The target is the LPS export ABC transporter periplasmic protein LptC from unclassified Ignavibacteria, possibly a single domain of it.

Target sequence: MNYKNFLFVFLSLFISDCNKESTTEPTDALPAIDLLVGNQYLFNYGEFSGIVYFDWFMTTHILRDTIIEENKYFIFSSGEIARTTSTTVFLWNGYTDIIWYRFDVELGDDIIYFGKQLKVTSITTDAVFVSTQKIISASNADFTPDTTITIRYATKFGILSTSKMISDKRWGSRLEGAKINSIKYGNYFP

Starting binder sequence: MEKILTEISKGASKSTVKLFNKFFGGNYTPENVEDVEIEKEFTEEEAAAFEKAFLSILLGDDDE

A model of the two together, with the target as the first chain:
Amino acid sequence: MNYKNFLFVFLSLFISDCNKESTTEPTDALPAIDLLVGNQYLFNYGEFSGIVYFDWFMTTHILRDTIIEENKYFIFSSGEIARTTSTTVFLWNGYTDIIWYRFDVELGDDIIYFGKQLKVTSITTDAVFVSTQKIISASNADFTPDTTITIRYATKFGILSTSKMISDKRWGSRLEGAKINSIKYGNYFP
Amino acid sequence: MEKILTEISKGASKSTVKLFNKFFGGNYTPENVEDVEIEKEFTEEEAAAFEKAFLSILLGDDDE
């Protein structure tokens, strides 16, 4: 009996069978962030150094959802096409899924944010609009101390702030308010 | 219709002035920018374009 085919078939069967159980319903379904059509996020964008050199307020909306390769993604008015698991938020870049940011990290871990290597500098549990959340900060200060990019993100809410420090000026964005599942948080502009 | 305010002041970086001019209709340079306050509503297409431009500045090394 010539069984390269049988051996291959057995491997395929094992692979198929093993895949089946990822159905853990952990479910619990506590996705890392709350993505629902109709969510709104008010961001302040600006450049600051003791005073405001520029600012702009803009609300990002989750416009609709769609299915891509059997996963549900949410389409943001800012252009992101994102989905979440219990640990990780992914972006669809037009042909594959990439990690946007993730919560299963430890201090000093490397993460990639739009191709920039950052290190986790802080993991805390603190209030975001009076709601207690896990908050993670990551920065590339160790690599580029004169031009530092920092992101902060939290469970439920997602991105809290992005910033770029050049000399003593901070240029970036900050979440000022949100409407999630019809519940208003922070400085929401109705 | 929600009105969203923006402002720009003297001392803003070159990248900030470029962003402001492109999306809010200014013709400023870093040398001549003055305190300006504008209200504008973005379409979804404009909002997405703004976010892409902002992200490009955040991630790029082309500032100043």
């Amino acid at each position: 009996m010539n069984y390269k085919n049988f051996l291959f078939v057995f491997l395929s069967l094992f692979i198929s069978d093993c895949n089946k159980e990822s159905t853990t319903e952990p479910t619990d379904a506590l996705p890392a962030i709350d993505l629902l059509v109709g969510n709104q996020y008010l961001f302040n964008y600006g450049e600051f150094s003791g005073i405001v050199y520029f600012d702009w307020f803009m609300t990002t909306h989750i416009l609709r959802d769609t299915i891509i390769e059997e996963n549900k993604y949410f389409i943001f008015s800012s252009g992101e096409i994102a989905r979440t698991t219990s640990t990780t938020v992914f972006l669809w870049n037009g042909y594959t899924d990439i990690i946007w940011y993730r919560f299963d990290v430890e201090l000093g871990d490397d993460i990639i944010y739009f191709g920039k290597q950052l290190k986790v500098t802080s993991i805390t549990t603190d209030a975001v609009f009076v709601s207690t959340q896990k908050i993670i900060s990551a920065s590339n200060a160790d690599f580029t101390p004169d031009t530092t990019i920092t992101i902060r993100y939290a469970t439920k809410f997602g991105i809290l702030s992005t910033s770029k420090m050049i000399s003593d000026k901070r240029w970036g964005s900050r979440l000022e308010g949100a409407k999630i599942n019809s519940i208003k948080y922070g400085n929401y502009f109705p | 219709m929600e009105k969203i305010l923006t402002e720009i002041s003297k001392g803003a970086s070159k990248s900030t002035v470029k962003l402001f001019n492109k999306f809010f209709g200014g013709n400023y340079t870093p040398e001549n920018v003055e305190d300006v306050e504008i209200e504008k509503e973005f379409t979804e297409e404009e909002a997405a374009a703004f976010e892409k431009a902002f992200l490009s500045i955040l991630l790029g090394d082309d500032d100043e």

All structures here, and every gain, loss or neutral effect, are estimated by computation rather than measured.

## Step 1: positions 54 and 59

Together, p.Phe54Ile and p.Leu59Trp are strongly disfavored by the calculation. The starting binder remains the template, the best design so far. In its second helix, Phe54 rests against target Tyr45, Trp171, Gly172 and Ser173, while Leu59 meets target Phe114 and Lys116. The variant cannot be placed reliably; losing a broad ring or crowding in a larger one could each be responsible.

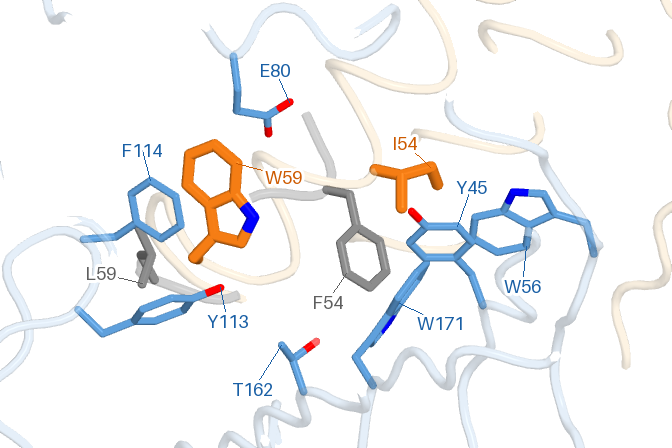
Binder p.Leu59Trp and p.Phe54Ile near target Tyr45, Phe114 and Trp171, with old side chains gray, new ones orange and target residues blue. Here and below, any dashes link polar atoms that lie close in one sampled model; the text follows the consensus of the predictions, so the two can differ.

## Step 2: positions 48 and 58

The pair p.Ala48Gly and p.Leu58Lys is inferior to the template by the score, and yields no dependable binding geometry. Binder Ala48 only grazes the target, but Leu58 nestles against target Thr162, Ser163, Lys164 and Trp171. Lysine may bring an unwelcome charge beside target Lys164, and glycine may loosen the helix.

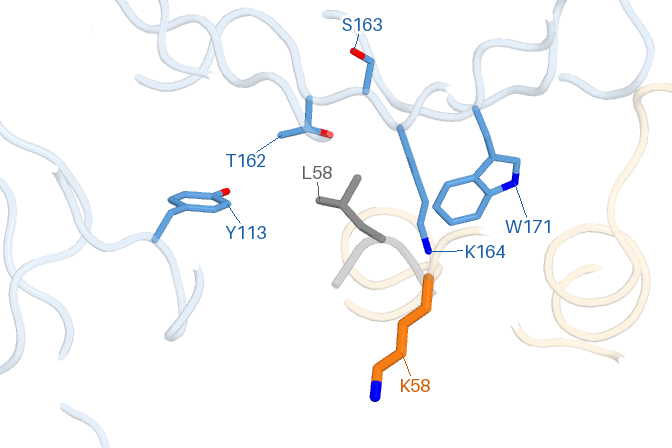
Binder p.Leu58Lys, overlaid on the earlier pose, near target Thr162, Lys164 and Trp171.

## Step 3: positions 19 and 55

Combining p.Leu19Pro with p.Leu55Ile is expected to reduce affinity greatly. Binder Leu19, in the first helix, contacts target Phe54, and binder Leu55 contacts target Phe114. The variant's placement is uncertain. Proline, which cannot donate a helical hydrogen bond, is a plausible culprit, though it is not tested alone.

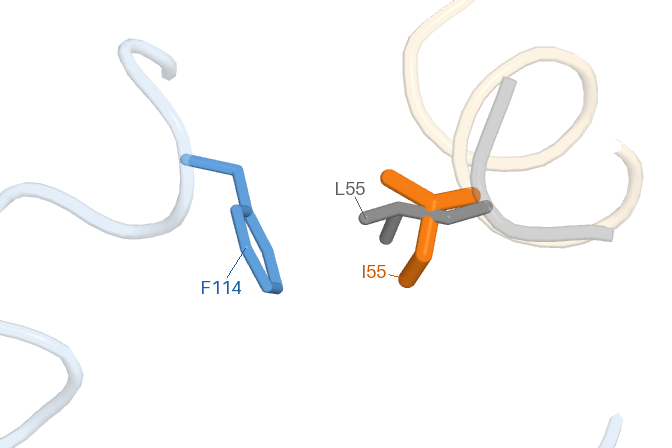
Binder p.Leu55Ile beside target Phe114.

## Step 4: position 61

The mutation p.Asp61Glu is neutral by the score, so the template stays. Neither acid holds a steady target contact from this binder loop, which may explain why the extra length matters little.

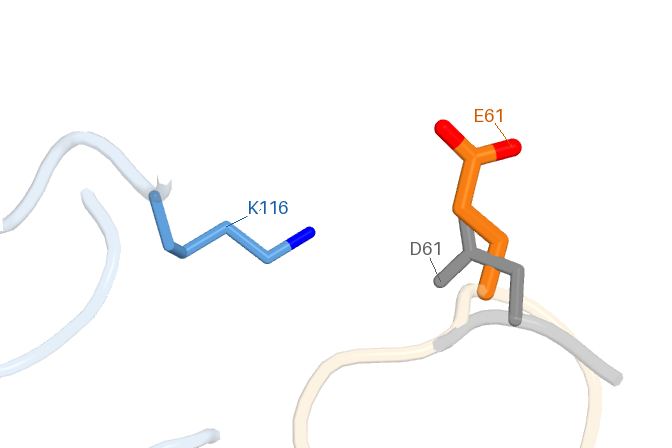
Binder p.Asp61Glu with target Lys116.

## Step 5: positions 2 and 40

The calculation disfavors p.Glu2Tyr with p.Lys40Met. In the binder's first strand, Glu2 only brushes target Thr59, whereas Tyr2 lies against target His61 and Ser77. Binder position 40, in the second strand, makes no lasting target contact either way. These contacts do not explain the decline.

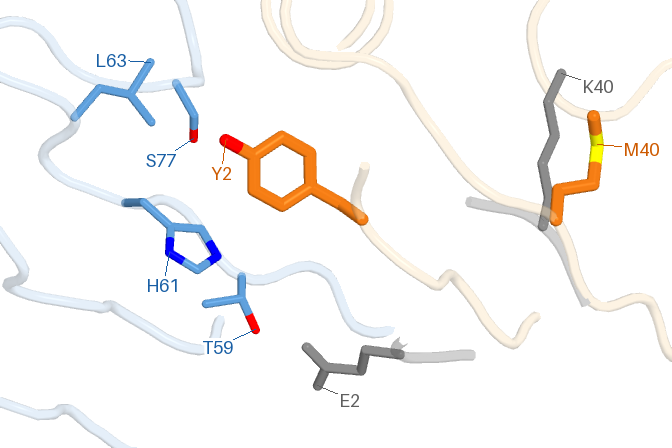
Binder p.Glu2Tyr and p.Lys40Met, with the old binder overlaid on the new pose, and target Thr59, His61 and Ser77.

## Step 6: positions 54, 58 and 59

A variant carrying p.Phe54Ile, p.Leu58Phe and p.Leu59Phe is far inferior by the score, with no trustworthy pose. All three binder positions remain hydrophobic, so the patch around target Trp171 and Phe114 probably demands particular shapes as well as nonpolar surface.

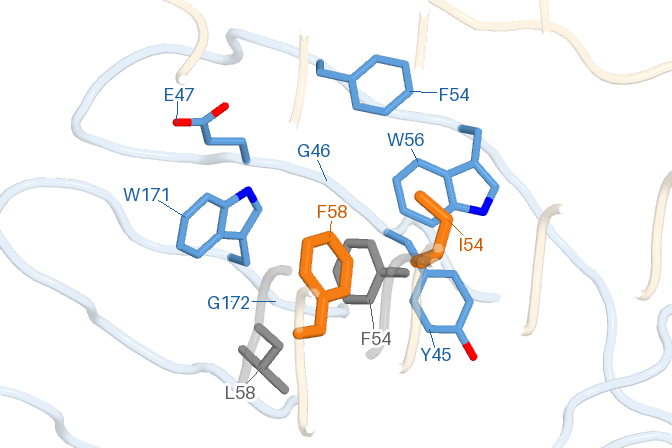
Binder p.Leu58Phe and p.Phe54Ile near target Tyr45, Trp56 and Trp171.

## Step 7: position 16

On its own, p.Thr16Arg is expected to reduce affinity sharply. Thr16, in the binder's first helix, hydrogen-bonds to target Glu47 and Trp171 and touches target Phe54. Arginine could in principle pair with the glutamate, yet no reliable complex emerges. The site apparently suits a small hydroxyl group and lacks room for a long side chain.

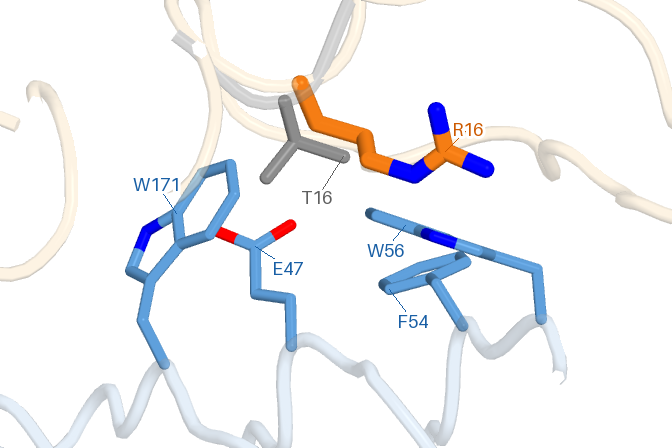
Binder p.Thr16Arg among target Glu47, Phe54 and Trp171.

## Step 8: positions 47 and 60

The pair p.Ala47Lys and p.Gly60Ser is strongly favored by the calculation, and becomes the new template. Binder Ala47, in the second helix, hardly reaches the target. Lys47 lays its hydrocarbon stem against target Met58 and hydrogen-bonds to the backbone and side chain of target Thr59. Binder Ser60 keeps glycine's backbone bond to target Lys164.

Elsewhere, binder Glu2 gains bonds to target Thr59 and binder Ser9 to target Val52, while binder Glu44 leaves target Leu63. Lysine's reach is an appealing explanation, but the mutations are not separated.

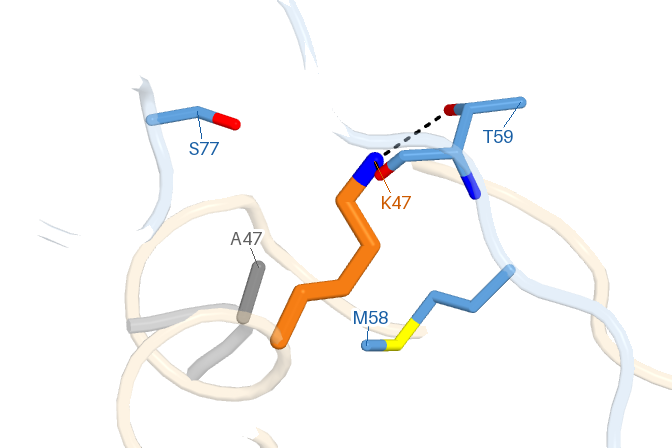
Binder p.Ala47Lys with target Met58, Thr59 and Ser77.

## Step 9: positions 23, 60 and 64

Introducing p.Phe23Met, p.Ser60Asp and p.Glu64Pro is expected to reduce affinity relative to the new template. Binder Asp60 preserves the backbone bond to target Lys164, but Met23 gives up the ring's contact with target Trp56, and Pro64 the contact with target Ile166. Binder Lys47 also loses its bond to the side chain of target Thr59. These scattered losses may add up.

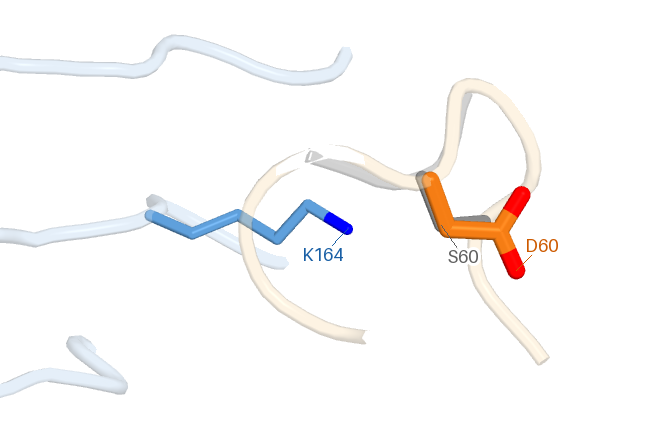
Binder p.Ser60Asp beside target Lys164.

## Step 10: positions 54 and 58

By the score, p.Phe54Met with p.Leu58Lys is far inferior, and its pose is unresolved. Binder Phe54 and Leu58 both lean on target Trp171 in the template. Replacing them with a flexible chain and a charged one probably undermines this hydrophobic cluster.

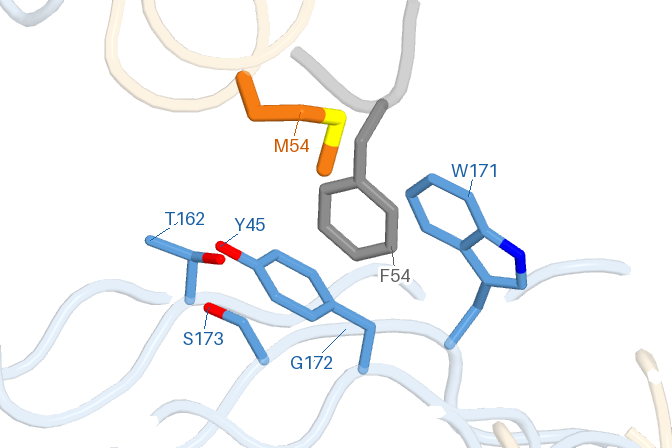
Binder p.Phe54Met, overlaid on the earlier pose, near target Tyr45, Trp171 and Gly172.

## Step 11: positions 7 and 12

The calculation strongly disfavors p.Glu7Arg with p.Ala12Phe. Arginine removes the like-charge pairing of binder Glu7 with target Asp55, and binder Phe12 reaches from a loop to target Tyr53 and Phe54, which alanine scarcely engages. However, the backbone bonds from binder position 7 to target Asp55 and from binder Ser9 to target Val52 and Tyr53 disappear. Losing this strand pairing likely outweighs the added contact.

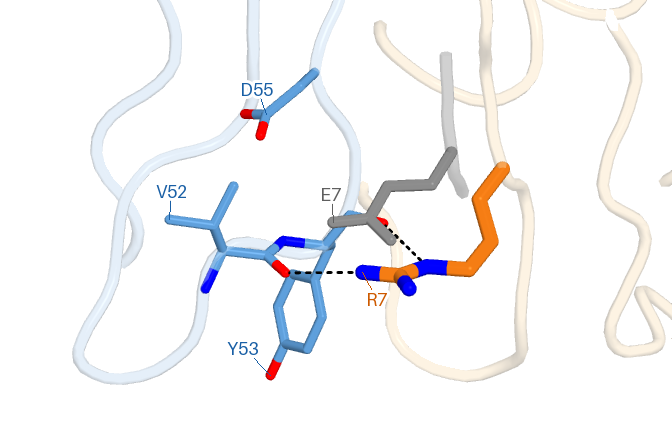
Binder p.Glu7Arg near target Val52, Tyr53 and Asp55.

## Step 12: positions 13 and 59

A large drop in affinity is expected from p.Ser13Asn plus p.Leu59Glu, for which no convincing pose is found. Binder Ser13 bonds from its loop to target Glu47 through both backbone and hydroxyl, a geometry asparagine may not reproduce. Binder Glu59 offers a charge to target Lys116 but sacrifices leucine's nonpolar surface against target Phe114.

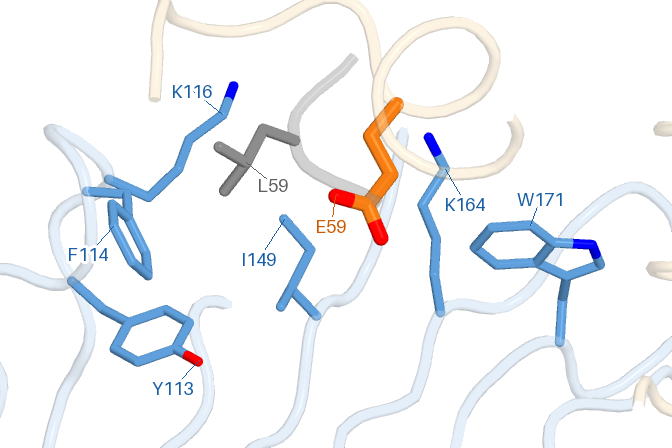
Binder p.Leu59Glu, overlaid on the earlier pose, near target Phe114, Lys116 and Lys164.

## Step 13: positions 7 and 44

With p.Glu7Tyr and p.Glu44Thr, expected affinity is essentially unchanged, and the template is retained. Binder Tyr7 keeps the backbone bond to target Asp55 without the repulsion, and binder Thr44 turns a glancing contact with target Ser77 into a closer one. Meanwhile, binder Ser9 and Gly11 lose bonds to target Val52 and Lys169, respectively. Gains and losses may cancel.

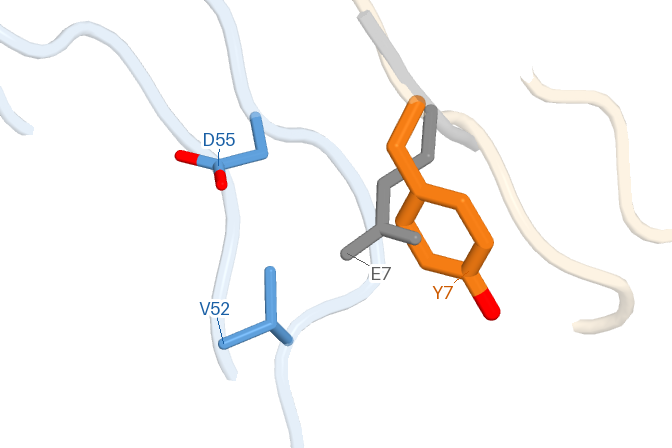
Binder p.Glu7Tyr with target Val52 and Asp55.

## Step 14: position 16

The single mutation p.Thr16Ser is superior by the score and joins the template. Binder Ser16 retains the hydrogen bonds to target Glu47 and Trp171 and the contact with target Phe54. Around it, binder Ile8, Ala12 and Leu19 gain contacts with target Phe54, Tyr53 and Trp56, respectively, while binder Thr6, Phe23 and Phe24 withdraw from that tryptophan. Shedding a methyl group may let the helix settle, consistent with the tight space suggested by arginine.

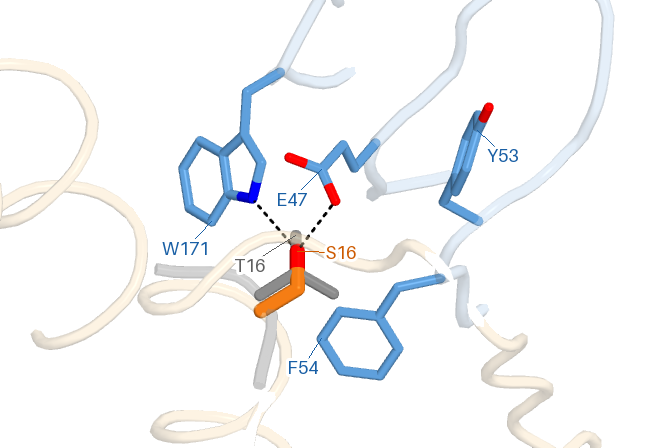
Binder p.Thr16Ser among target Glu47, Tyr53, Phe54 and Trp171.

## Step 15: positions 50, 55 and 58

The combination of p.Phe50Leu, p.Leu55Met and p.Leu58Ile is expected to enhance affinity, and all three are carried forward. In the binder's second helix, Leu50 still covers target Trp56 and Met58, while Met55 contacts target Thr162 instead of Phe114. Binder Ile58 keeps target Thr162 and Ser163 and adds Lys164, Trp171 and Gly172, which the current template's leucine does not engage. Binder Ser13 also gains a bond to target Trp171. A closer hydrophobic fit is plausible, though no single mutation can take the credit.

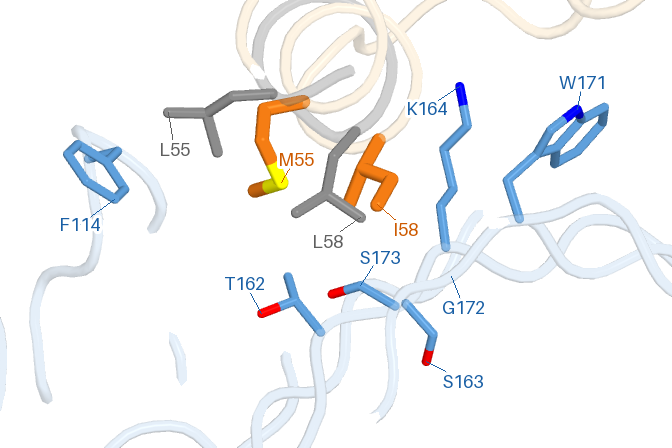
Binder p.Leu58Ile and p.Leu55Met near target Phe114, Thr162 and Trp171.

## Step 16: positions 44 and 50

Adding p.Glu44Arg and p.Leu50Gln is heavily disfavored by the calculation, leaving the binder without a credible placement. Binder Glu44 merely skims target His61 and Ser77, whereas binder Leu50 shields target Trp56 and Met58. A polar amide on that greasy surface is the likelier problem, although arginine may contribute.

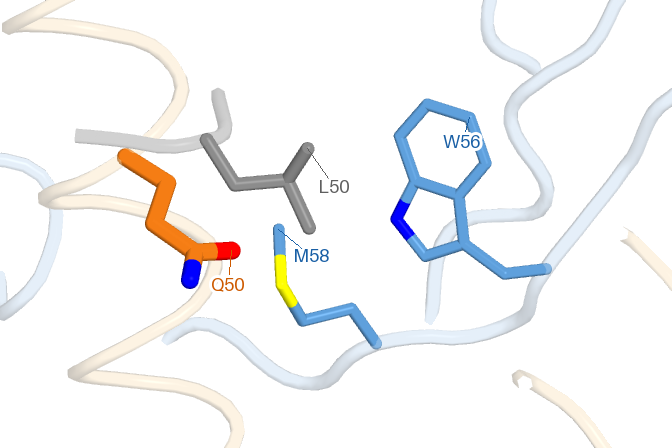
Binder p.Leu50Gln, overlaid on the earlier pose, with target Trp56 and Met58.

## Step 17: positions 4, 7 and 64

The set p.Ile4Asn, p.Glu7Trp and p.Glu64Met is inferior to the template by the score. Binder Trp7 keeps the backbone bond to target Asp55 and adds a bond and contact with target Val52; binder position 64 stays marginal. However, binder Asn4 abandons isoleucine's contacts with target Trp56 and Met58, and binder Thr6 and Ser13 lose bonds to target Asp55 and Trp171, respectively. These losses may outweigh the gains.

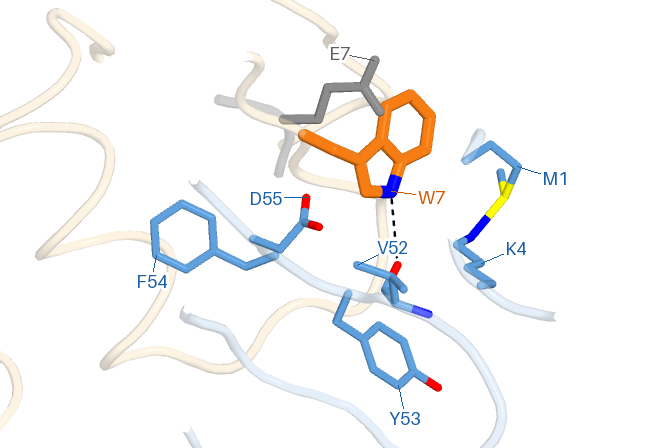
Binder p.Glu7Trp near target Val52, Tyr53 and Asp55.

## What the predictions favor

The best design overall comes from step 15. It carries p.Thr16Ser, p.Ala47Lys, p.Phe50Leu, p.Leu55Met, p.Leu58Ile and p.Gly60Ser, has a confidently modelled interface, and is far superior to the start by the score.

Final binder sequence: MEKILTEISKGASKSSVKLFNKFFGGNYTPENVEDVEIEKEFTEEEKAALEKAFMSIILSDDDE

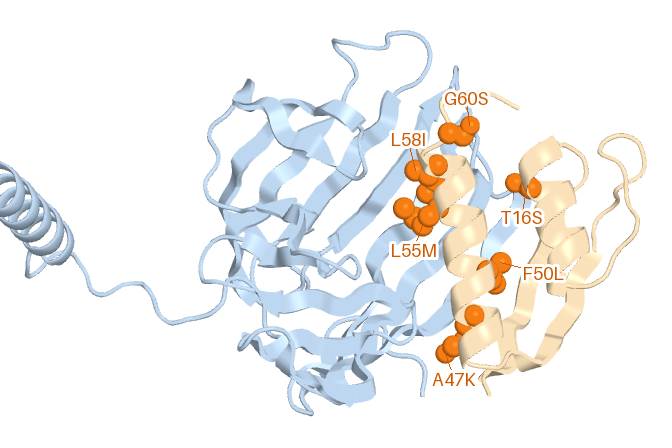
The final complex, with the target pale blue, the binder pale orange and side chains that differ from the start as orange spheres.

The predictions favor a binder whose first strand pairs with target Tyr53 and Asp55 through the backbone of positions 7 and 9. They favor small hydroxyl side chains at binder positions 13 and 16, facing target Glu47 and Trp171, and a lysine at 47 that reaches target Thr59.

The other main anchors are hydrophobic. Binder Ile4 and Leu50 cover target Trp56 and Met58, while binder Ile8, Leu19, Phe20 and Phe24 surround target Phe54. Binder Phe54 supplies an aromatic ring against target Tyr45 and Trp171, and Met55, Ile58 and Leu59 supply flexible or branched nonpolar chains around target Thr162, Trp171 and Phe114.

The calculations argue against a long side chain at binder position 16. Less directly, since these mutations come in combinations, they argue against replacing binder Phe54, placing polar or charged residues at 4, 50, 58 or 59, aromatic rings at 58 or 59, proline within a helix, or adding contacts at the expense of strand pairing.